Designing a minibinder for a Paramecium HIT domain protein

The target is a HIT domain-containing protein from Paramecium, or possibly one domain of it. Its binding site combines a strand edge, open to backbone hydrogen bonds, with a helical surface where hydrophobic side chains lie among charged ones.

Target sequence: MDYFKFGSLIIPGSLVFWNKQYCYCTIPVVKLLPGHVLLIPKRQSLRLQDLDPAEIFDLGLSVKFLTKSLEKYFDCTSSTVNVSSFSNESDGLNHCFIHIIPRKEGDIKKNDDLYGLLENYPNDFIRQFHNTLGLGNAFSDQMRDTLSQEAKKYKEFLQQCLHEEIKLK

Starting binder, 85 residues: MIIDIKREDGIKYVTIYEDGEEIDLELNEENDEALEELLGDAYEIYEEVKDDEDELIERLMKLAEENPNRTYNMYLLLFVVLFSN

Here is the predicted structure of the unmutated complex.
Amino acid sequence: MDYFKFGSLIIPGSLVFWNKQYCYCTIPVVKLLPGHVLLIPKRQSLRLQDLDPAEIFDLGLSVKFLTKSLEKYFDCTSSTVNVSSFSNESDGLNHCFIHIIPRKEGDIKKNDDLYGLLENYPNDFIRQFHNTLGLGNAFSDQMRDTLSQEAKKYKEFLQQCLHEEIKLK
Amino acid sequence: MIIDIKREDGIKYVTIYEDGEEIDLELNEENDEALEELLGDAYEIYEEVKDDEDELIERLMKLAEENPNRTYNMYLLLFVVLFSN
């Protein structure tokens, strides 16, 4: 079974639906809106600008493909992309990553509310990761299964999108 | 950094928020000055090959690999990729 690093956390491979040379994308344990996913560089770094060019481009091409594909999946035309970085090493996540969130009109009362939720997200993620996936019981098994089913649906859909993109080239 | 993307009538609208600054972009000839200011050297490559995405990515990757000074502008290359179709 594959495992993926996210700071000091270990993401089960069953939650990962996009696996590239330098990054991967997973279903988050903390979902702010339907279709919210995390694109994470495989190499742990505090800031995006500290990654090598090949890593940055792998992330950028992934953002381009994933926003377009997930907008199609959720029948919407808007996306919010947020880069989460860390200025200094701390007790927290210490691993930069990218939020990708398909957007629909009226999905949240005000954009400022979403941006506020993003600001504290790394701390919320660590806490909820331990509270939901770290329990080792029937509840955590059910949560992993639910998230894994969503990941499977996205993976199958993205494979269709890749096939279509190659044909249009 | 927050990047809001909206697609309407074949036009991609991109709004970038960074340190309280907002930059609204529309992919058309009217945004050339804003694109040039935002992208710097990468804009020249974009202008030369914007109709060939694979060539654009290859050229931008080479530019980044050949530049020994890593700056915040490497970060900006992320949305050059988002900007191309």

All structures and binding changes described here are a computational model's predictions, not experimental observations.

At the start, the binder's first strand pairs with the target backbone from Thr77 to Val83, while its third helix lies against target Pro53, Ala54, Phe57 and Leu61. Every edit is to the binder, and each mutant is built from and compared with the best design so far, called the template.

1. Gain, loss or no change from Arg70 to Lys, in the fourth helix? Prediction: no real change. The arginine hydrogen-bonds to the backbone of target Leu51, whereas the shorter lysine rests against target Gln49. That hydrogen bond seems replaceable, and the starting design remains the template.

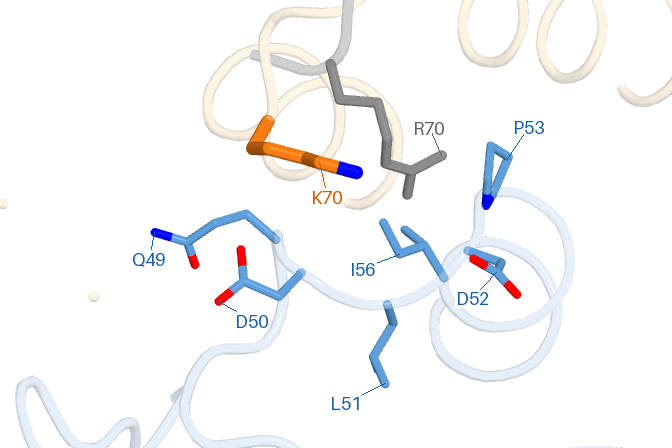
Arg70 to Lys near target Gln49, Asp50 and Leu51, with the old side chain gray, the new one orange and target residues blue. Only one of the repeated predictions is pictured each time, with dashes for its possible hydrogen bonds; only those that persist from model to model count as bonds in the text.

2. Could you say whether the binder attaches better after Asp52 to Gln, in a loop? Prediction: no, it attaches less well. Neither side chain keeps a contact with the target, so the contacts do not explain the loss. Binder Asp52 stays.

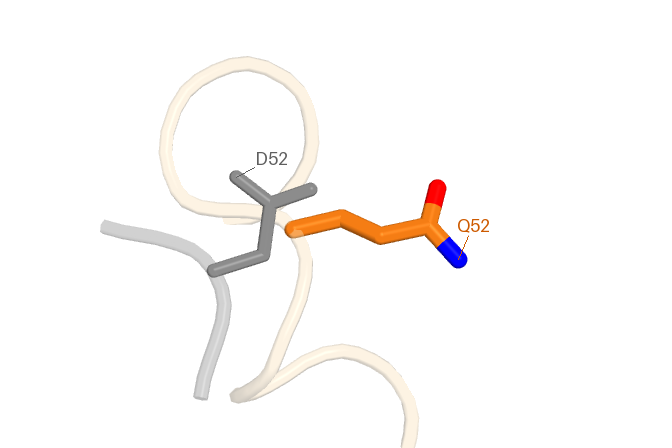
Asp52 to Gln, with the old binder laid onto the new pose and no target residue close enough to draw.

3. Does Arg70 to Asn make this a weaker binder? Prediction: no, binding is about unchanged. Asparagine gives up the bond to target Leu51 but touches target Gln49 and hydrogen-bonds to target Asp50, while binder Asn73 meets target Ile56. The exchange looks roughly even, and the template keeps Arg70.

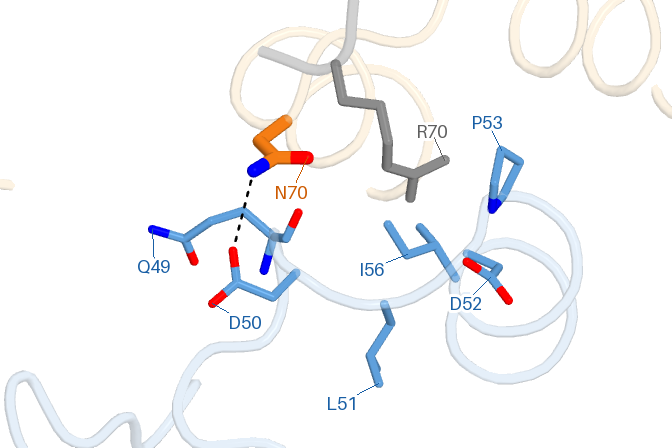
Arg70 to Asn beside target Gln49, Asp50, Leu51 and Ile56.

4. Would Lys62 to Glu in the third helix, with Asn73 to Lys in the fourth, disrupt binding? Prediction: yes, binding suffers. Binder position 62 has no lasting target contact either way, and Lys73 gains one with target Pro53. That leaves the decline unexplained, with neither edit singled out, and both are dropped.

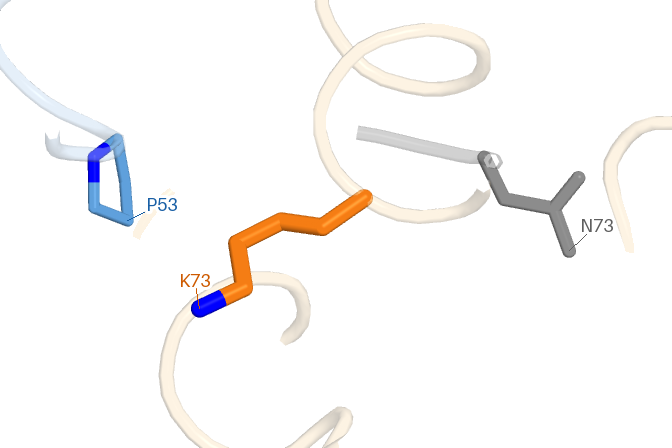
Asn73 to Lys beside target Pro53.

5. Is this binder improved by Met61 to Ile in the third helix and Val80 to Ala in the fourth? Prediction: it appears so. Ile61 keeps methionine's contact with target Phe57 but not with target Ala54. Ala80, unlike valine, settles against target Phe57 and Gly60. Binder Asn73 gains hydrogen bonds to the backbone of target Gln49 and Leu51, though binder Glu53 loses its salt bridge to target Lys64. A smaller side chain may let the fourth helix sit closer, but the credit belongs to the pair, and both enter the template.

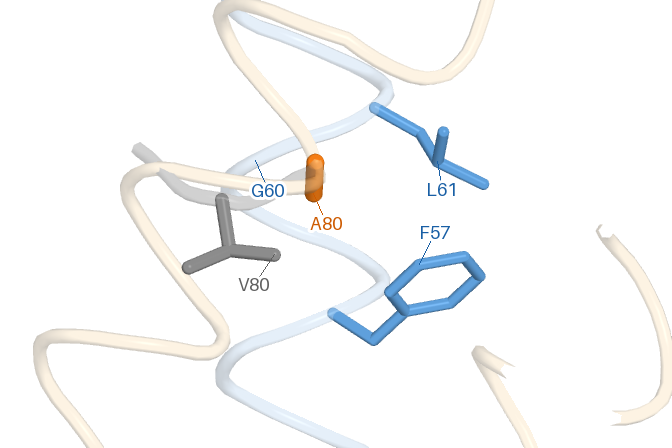
Val80 to Ala near target Phe57, Gly60 and Leu61, with the old binder laid onto the new pose.

6. Gain, loss or no change from Ile2 to Val and Ile5 to Phe, both in the first strand? Prediction: a large loss. Val2 still touches target Asn82 and Tyr115, and Phe5 keeps the backbone pairing with target Ser79 while adding contacts with target Thr67 and Ser78. Binder Arg7, however, loses its hold on target Thr67 and Lys68. Perhaps the bulky ring displaces it, though the edits are not separated. Neither is kept.

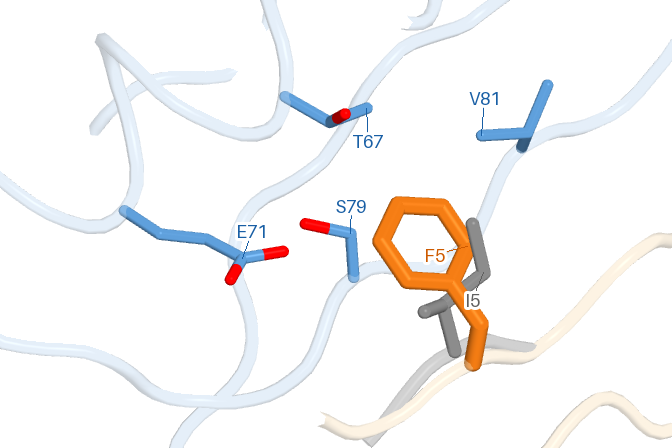
Ile5 to Phe among target Thr67, Glu71, Ser79 and Val81.

7. Does the binder attach better after Met1 to Thr and Asp4 to Ser, in the same strand? Prediction: no, far less well. Thr1 retains the backbone bonds but loses methionine's packing against target Val83. Asp4 hydrogen-bonds to target Thr80 and Tyr115, whereas the shorter serine only grazes target Ser79. Binder Asn73 also loses its bonds to the target backbone. Strand pairing apparently needs side-chain support, and the template stands.

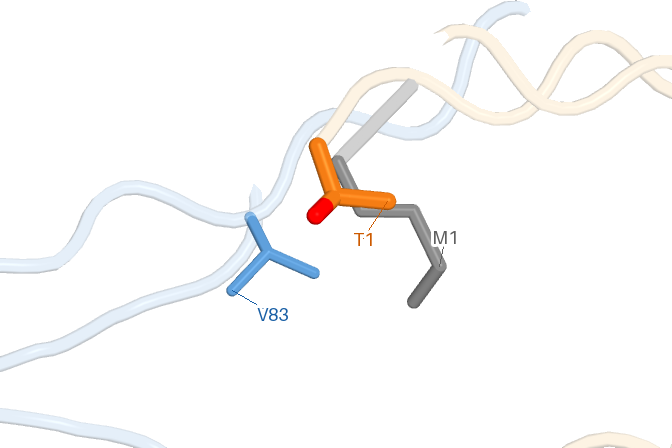
Met1 to Thr beside target Val83.

8. Do Leu77 to Glu in the fourth helix and Ser84 to Asn in the terminal loop weaken this binder? Prediction: yes, it is weaker. Leucine touches target Ile56, while glutamate finds no stable partner, plausibly because a charge suits this hydrophobic patch poorly. Asn84 leans on target Lys64, which serine only brushes, but binder Asn73 again loses its bonds to the target backbone. Both edits are discarded.

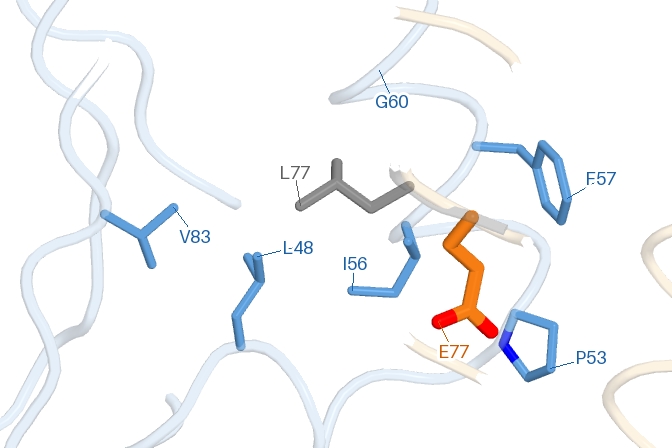
Leu77 to Glu facing target Leu48, Ile56, Phe57 and Val83.

9. Would Met1 to Tyr and Ile5 to Leu, in the first strand, disrupt binding? Prediction: yes, severely. In the template, these positions pair with the backbone of target Val83 and Ser79. The mutant cannot be placed on the target with confidence, so its contacts offer no explanation and neither edit can be blamed alone. The template is unchanged.

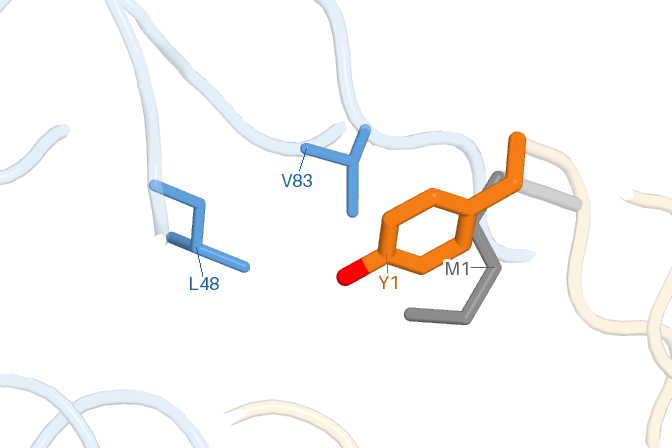
Met1 to Tyr near target Leu48 and Val83.

10. Is this binder improved by Leu77 to Phe and Val81 to Ile, both in the fourth helix? Prediction: it appears so. Where leucine reaches only target Ile56, Phe77 also meets target Leu48, Leu59, Gly60, Val63, Val83 and Ile98. Ile81 covers target Gly60 and Val63, just as valine does. The ring seems to fill a hydrophobic pocket, although its share of the gain is not isolated. Both edits join the template.

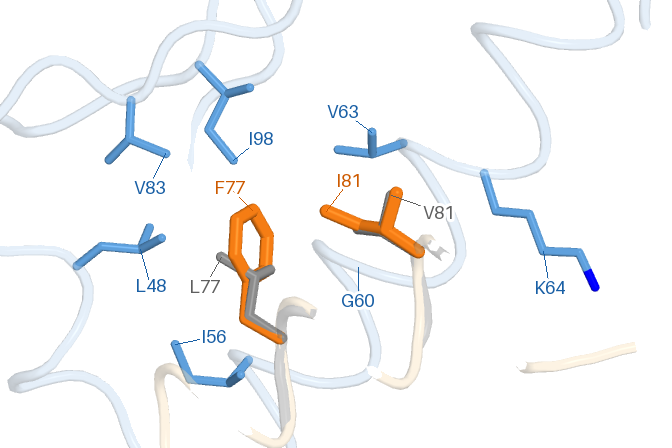
Leu77 to Phe and Val81 to Ile among target Leu48, Ile56, Gly60, Val63, Val83 and Ile98.

11. Gain, loss or no change from Ile57 to Tyr in the third helix and Ile81 to Trp in the fourth? Prediction: a large loss. Ile57 lies against target Phe57, and Ile81 against target Gly60 and Val63, but neither aromatic replacement holds a contact. Binder Asn73 comes away from the target too. The rings may be too large for these close-fitting surfaces, and both isoleucines stay.

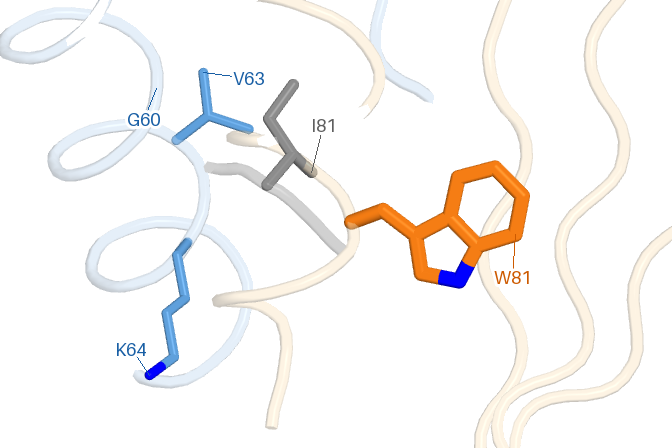
Ile81 to Trp near target Gly60, Val63 and Lys64.

12. Can you say whether the binder attaches better after Asn73 to Lys alone, in the fourth helix? Prediction: yes, it attaches better. Lysine preserves the hydrogen bonds to the backbone of target Gln49 and Leu51, still touches target Ile56, and adds target Pro53. Its amino group suits backbone carbonyls, and its long carbon chain probably supplies extra packing. Lys73 enters the template. The loss in mutant 4 may therefore reflect the accompanying Lys62 to Glu or the earlier template.

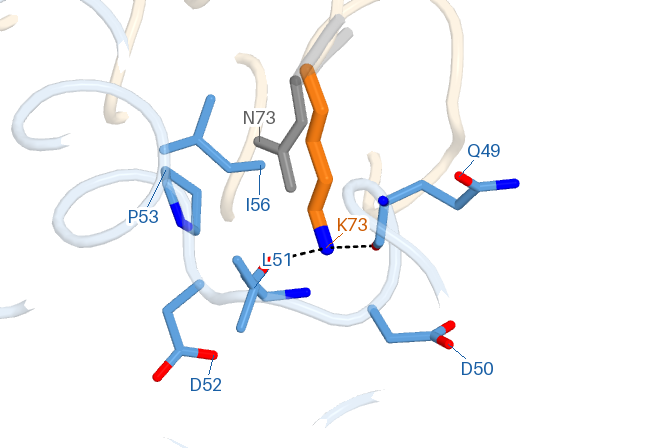
Asn73 to Lys beside target Gln49, Leu51, Pro53 and Ile56.

13. Do Leu76 to Ala in the fourth helix and Phe83 to Met in the terminal loop make this a weaker binder? Prediction: yes, much weaker. Leucine spans target Pro53 and Phe57, while alanine reaches only the latter. Met83 skims target Leu61 and Lys64, where phenylalanine has no lasting contact, and binder Asn85 loses its hydrogen bond to target Lys64. Reduced hydrophobic cover is a plausible cause. Neither edit is kept.

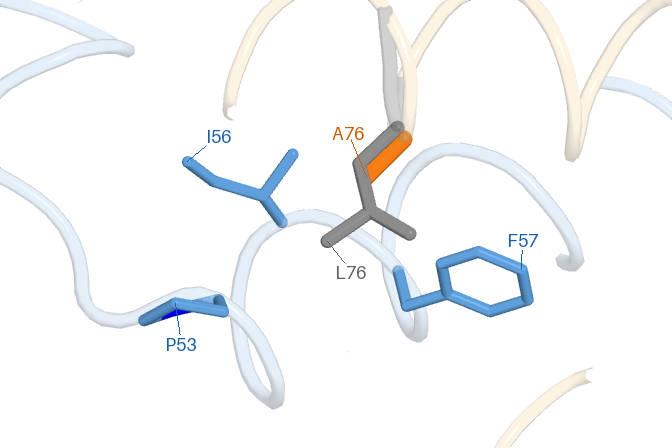
Leu76 to Ala facing target Pro53, Ile56 and Phe57.

14. Would Met74 to Asp, in the fourth helix, disrupt binding? Prediction: yes, greatly. Methionine rests on target Leu48, and the short, charged aspartate loses that contact. Farther away, binder Arg7 loses its packing against target Glu71, and binder Asn85 its bond to target Lys64. In this sequence the edit may unsettle more than its immediate surroundings. The template keeps Met74.

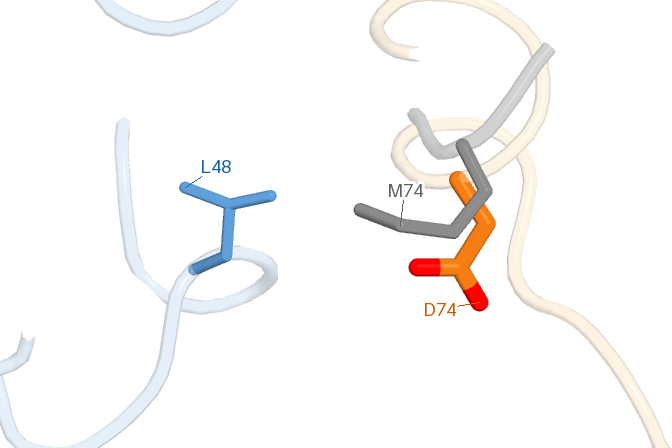
Met74 to Asp beside target Leu48.

15. Is this binder improved by the loop edit Phe83 to Met on its own? Prediction: it appears not; little changes. Neither side chain engages the target steadily, and the template keeps Phe83. This points to Leu76 to Ala as the likely source of the loss in mutant 13.

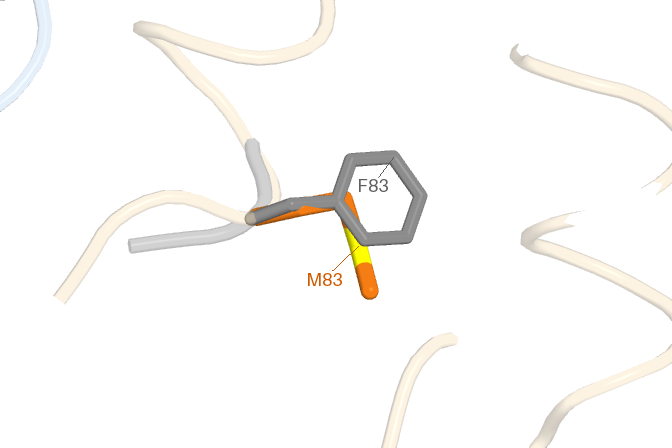
Phe83 to Met, with no target residue near enough to draw.

16. Gain, loss or no change from Thr71 to Lys together with Met74 to Asp, both in the fourth helix? Prediction: essentially no change. Asp74 again loses target Leu48, and position 71 has no lasting target contact before or after, so that missing contact cannot by itself explain mutant 14. Lysine might offset the nearby negative charge, but the contacts do not establish why the pair is tolerated. The template stands.

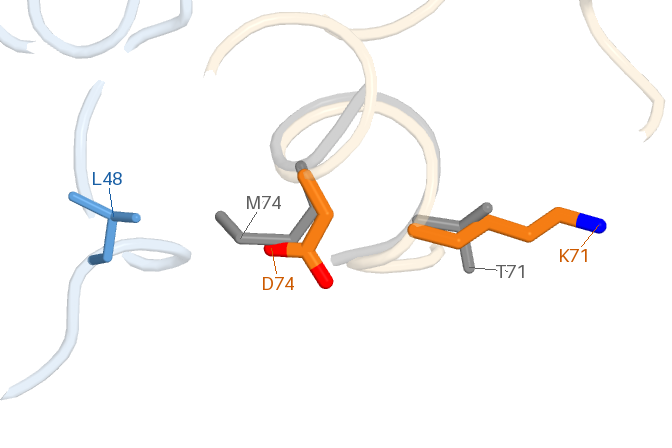
Met74 to Asp and Thr71 to Lys, shown with target Leu48.

17. Does the binder attach better after Ser84 to Leu, in the terminal loop? Prediction: no, about as before. Serine hydrogen-bonds to target Lys64, while leucine lies against that lysine and target Phe57. Nonpolar contact seems to make up for the lost bond, and Ser84 stays.

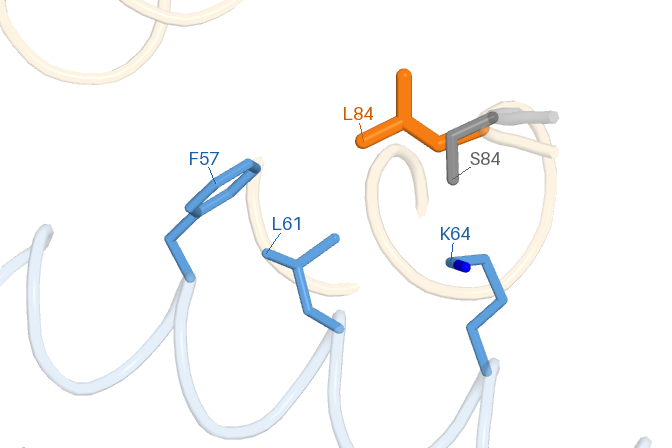
Ser84 to Leu near target Phe57, Leu61 and Lys64.

The best design overall is mutant 12, which carries Met61 to Ile, Asn73 to Lys, Leu77 to Phe, Val80 to Ala and Val81 to Ile. It is predicted to bind far better than the starting design, and its interface is modelled with confidence.

Final sequence: MIIDIKREDGIKYVTIYEDGEEIDLELNEENDEALEELLGDAYEIYEEVKDDEDELIERLIKLAEENPNRTYKMYLFLFAILFSN

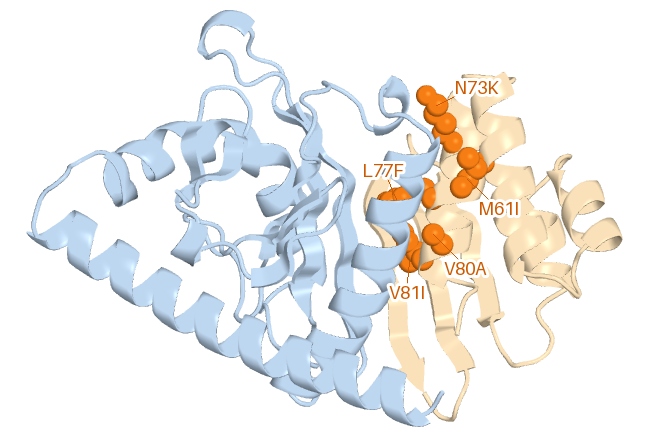
The whole final complex, with the target pale blue, the binder pale orange and the side chains that differ from the start as orange spheres.

What, then, does this target want from a binder? Along its strand edge, the predictions favor backbone pairing supported by the binder's original side chains: Met1 against target Val83, Asp4 bonding to target Thr80 and Tyr115, Arg7 bridging to target Glu71, and isoleucines at positions 2 and 5. Every pair of edits tried on this strand is predicted to cost heavily.

On the helical surface, the predictions favor a closely fitted, mostly hydrophobic fourth helix. Binder Phe77 occupies the pocket around target Leu48, Ile56 and Ile98, binder Leu76 covers target Pro53 and Phe57, and a small Ala80 and medium-sized Ile81 face target Gly60. At the rim, binder Lys73 combines packing with hydrogen bonds to the target backbone, while positions 70 and 84 tolerate the single edits tried.

The predictions argue against a negative charge at binder position 77, shrinking Leu76, and large rings at positions 57 and 81, although these lessons come from paired edits. They also disfavor Met74 to Asp on its own, and Asp52 to Gln, a reminder that a residue can matter without visibly holding the target.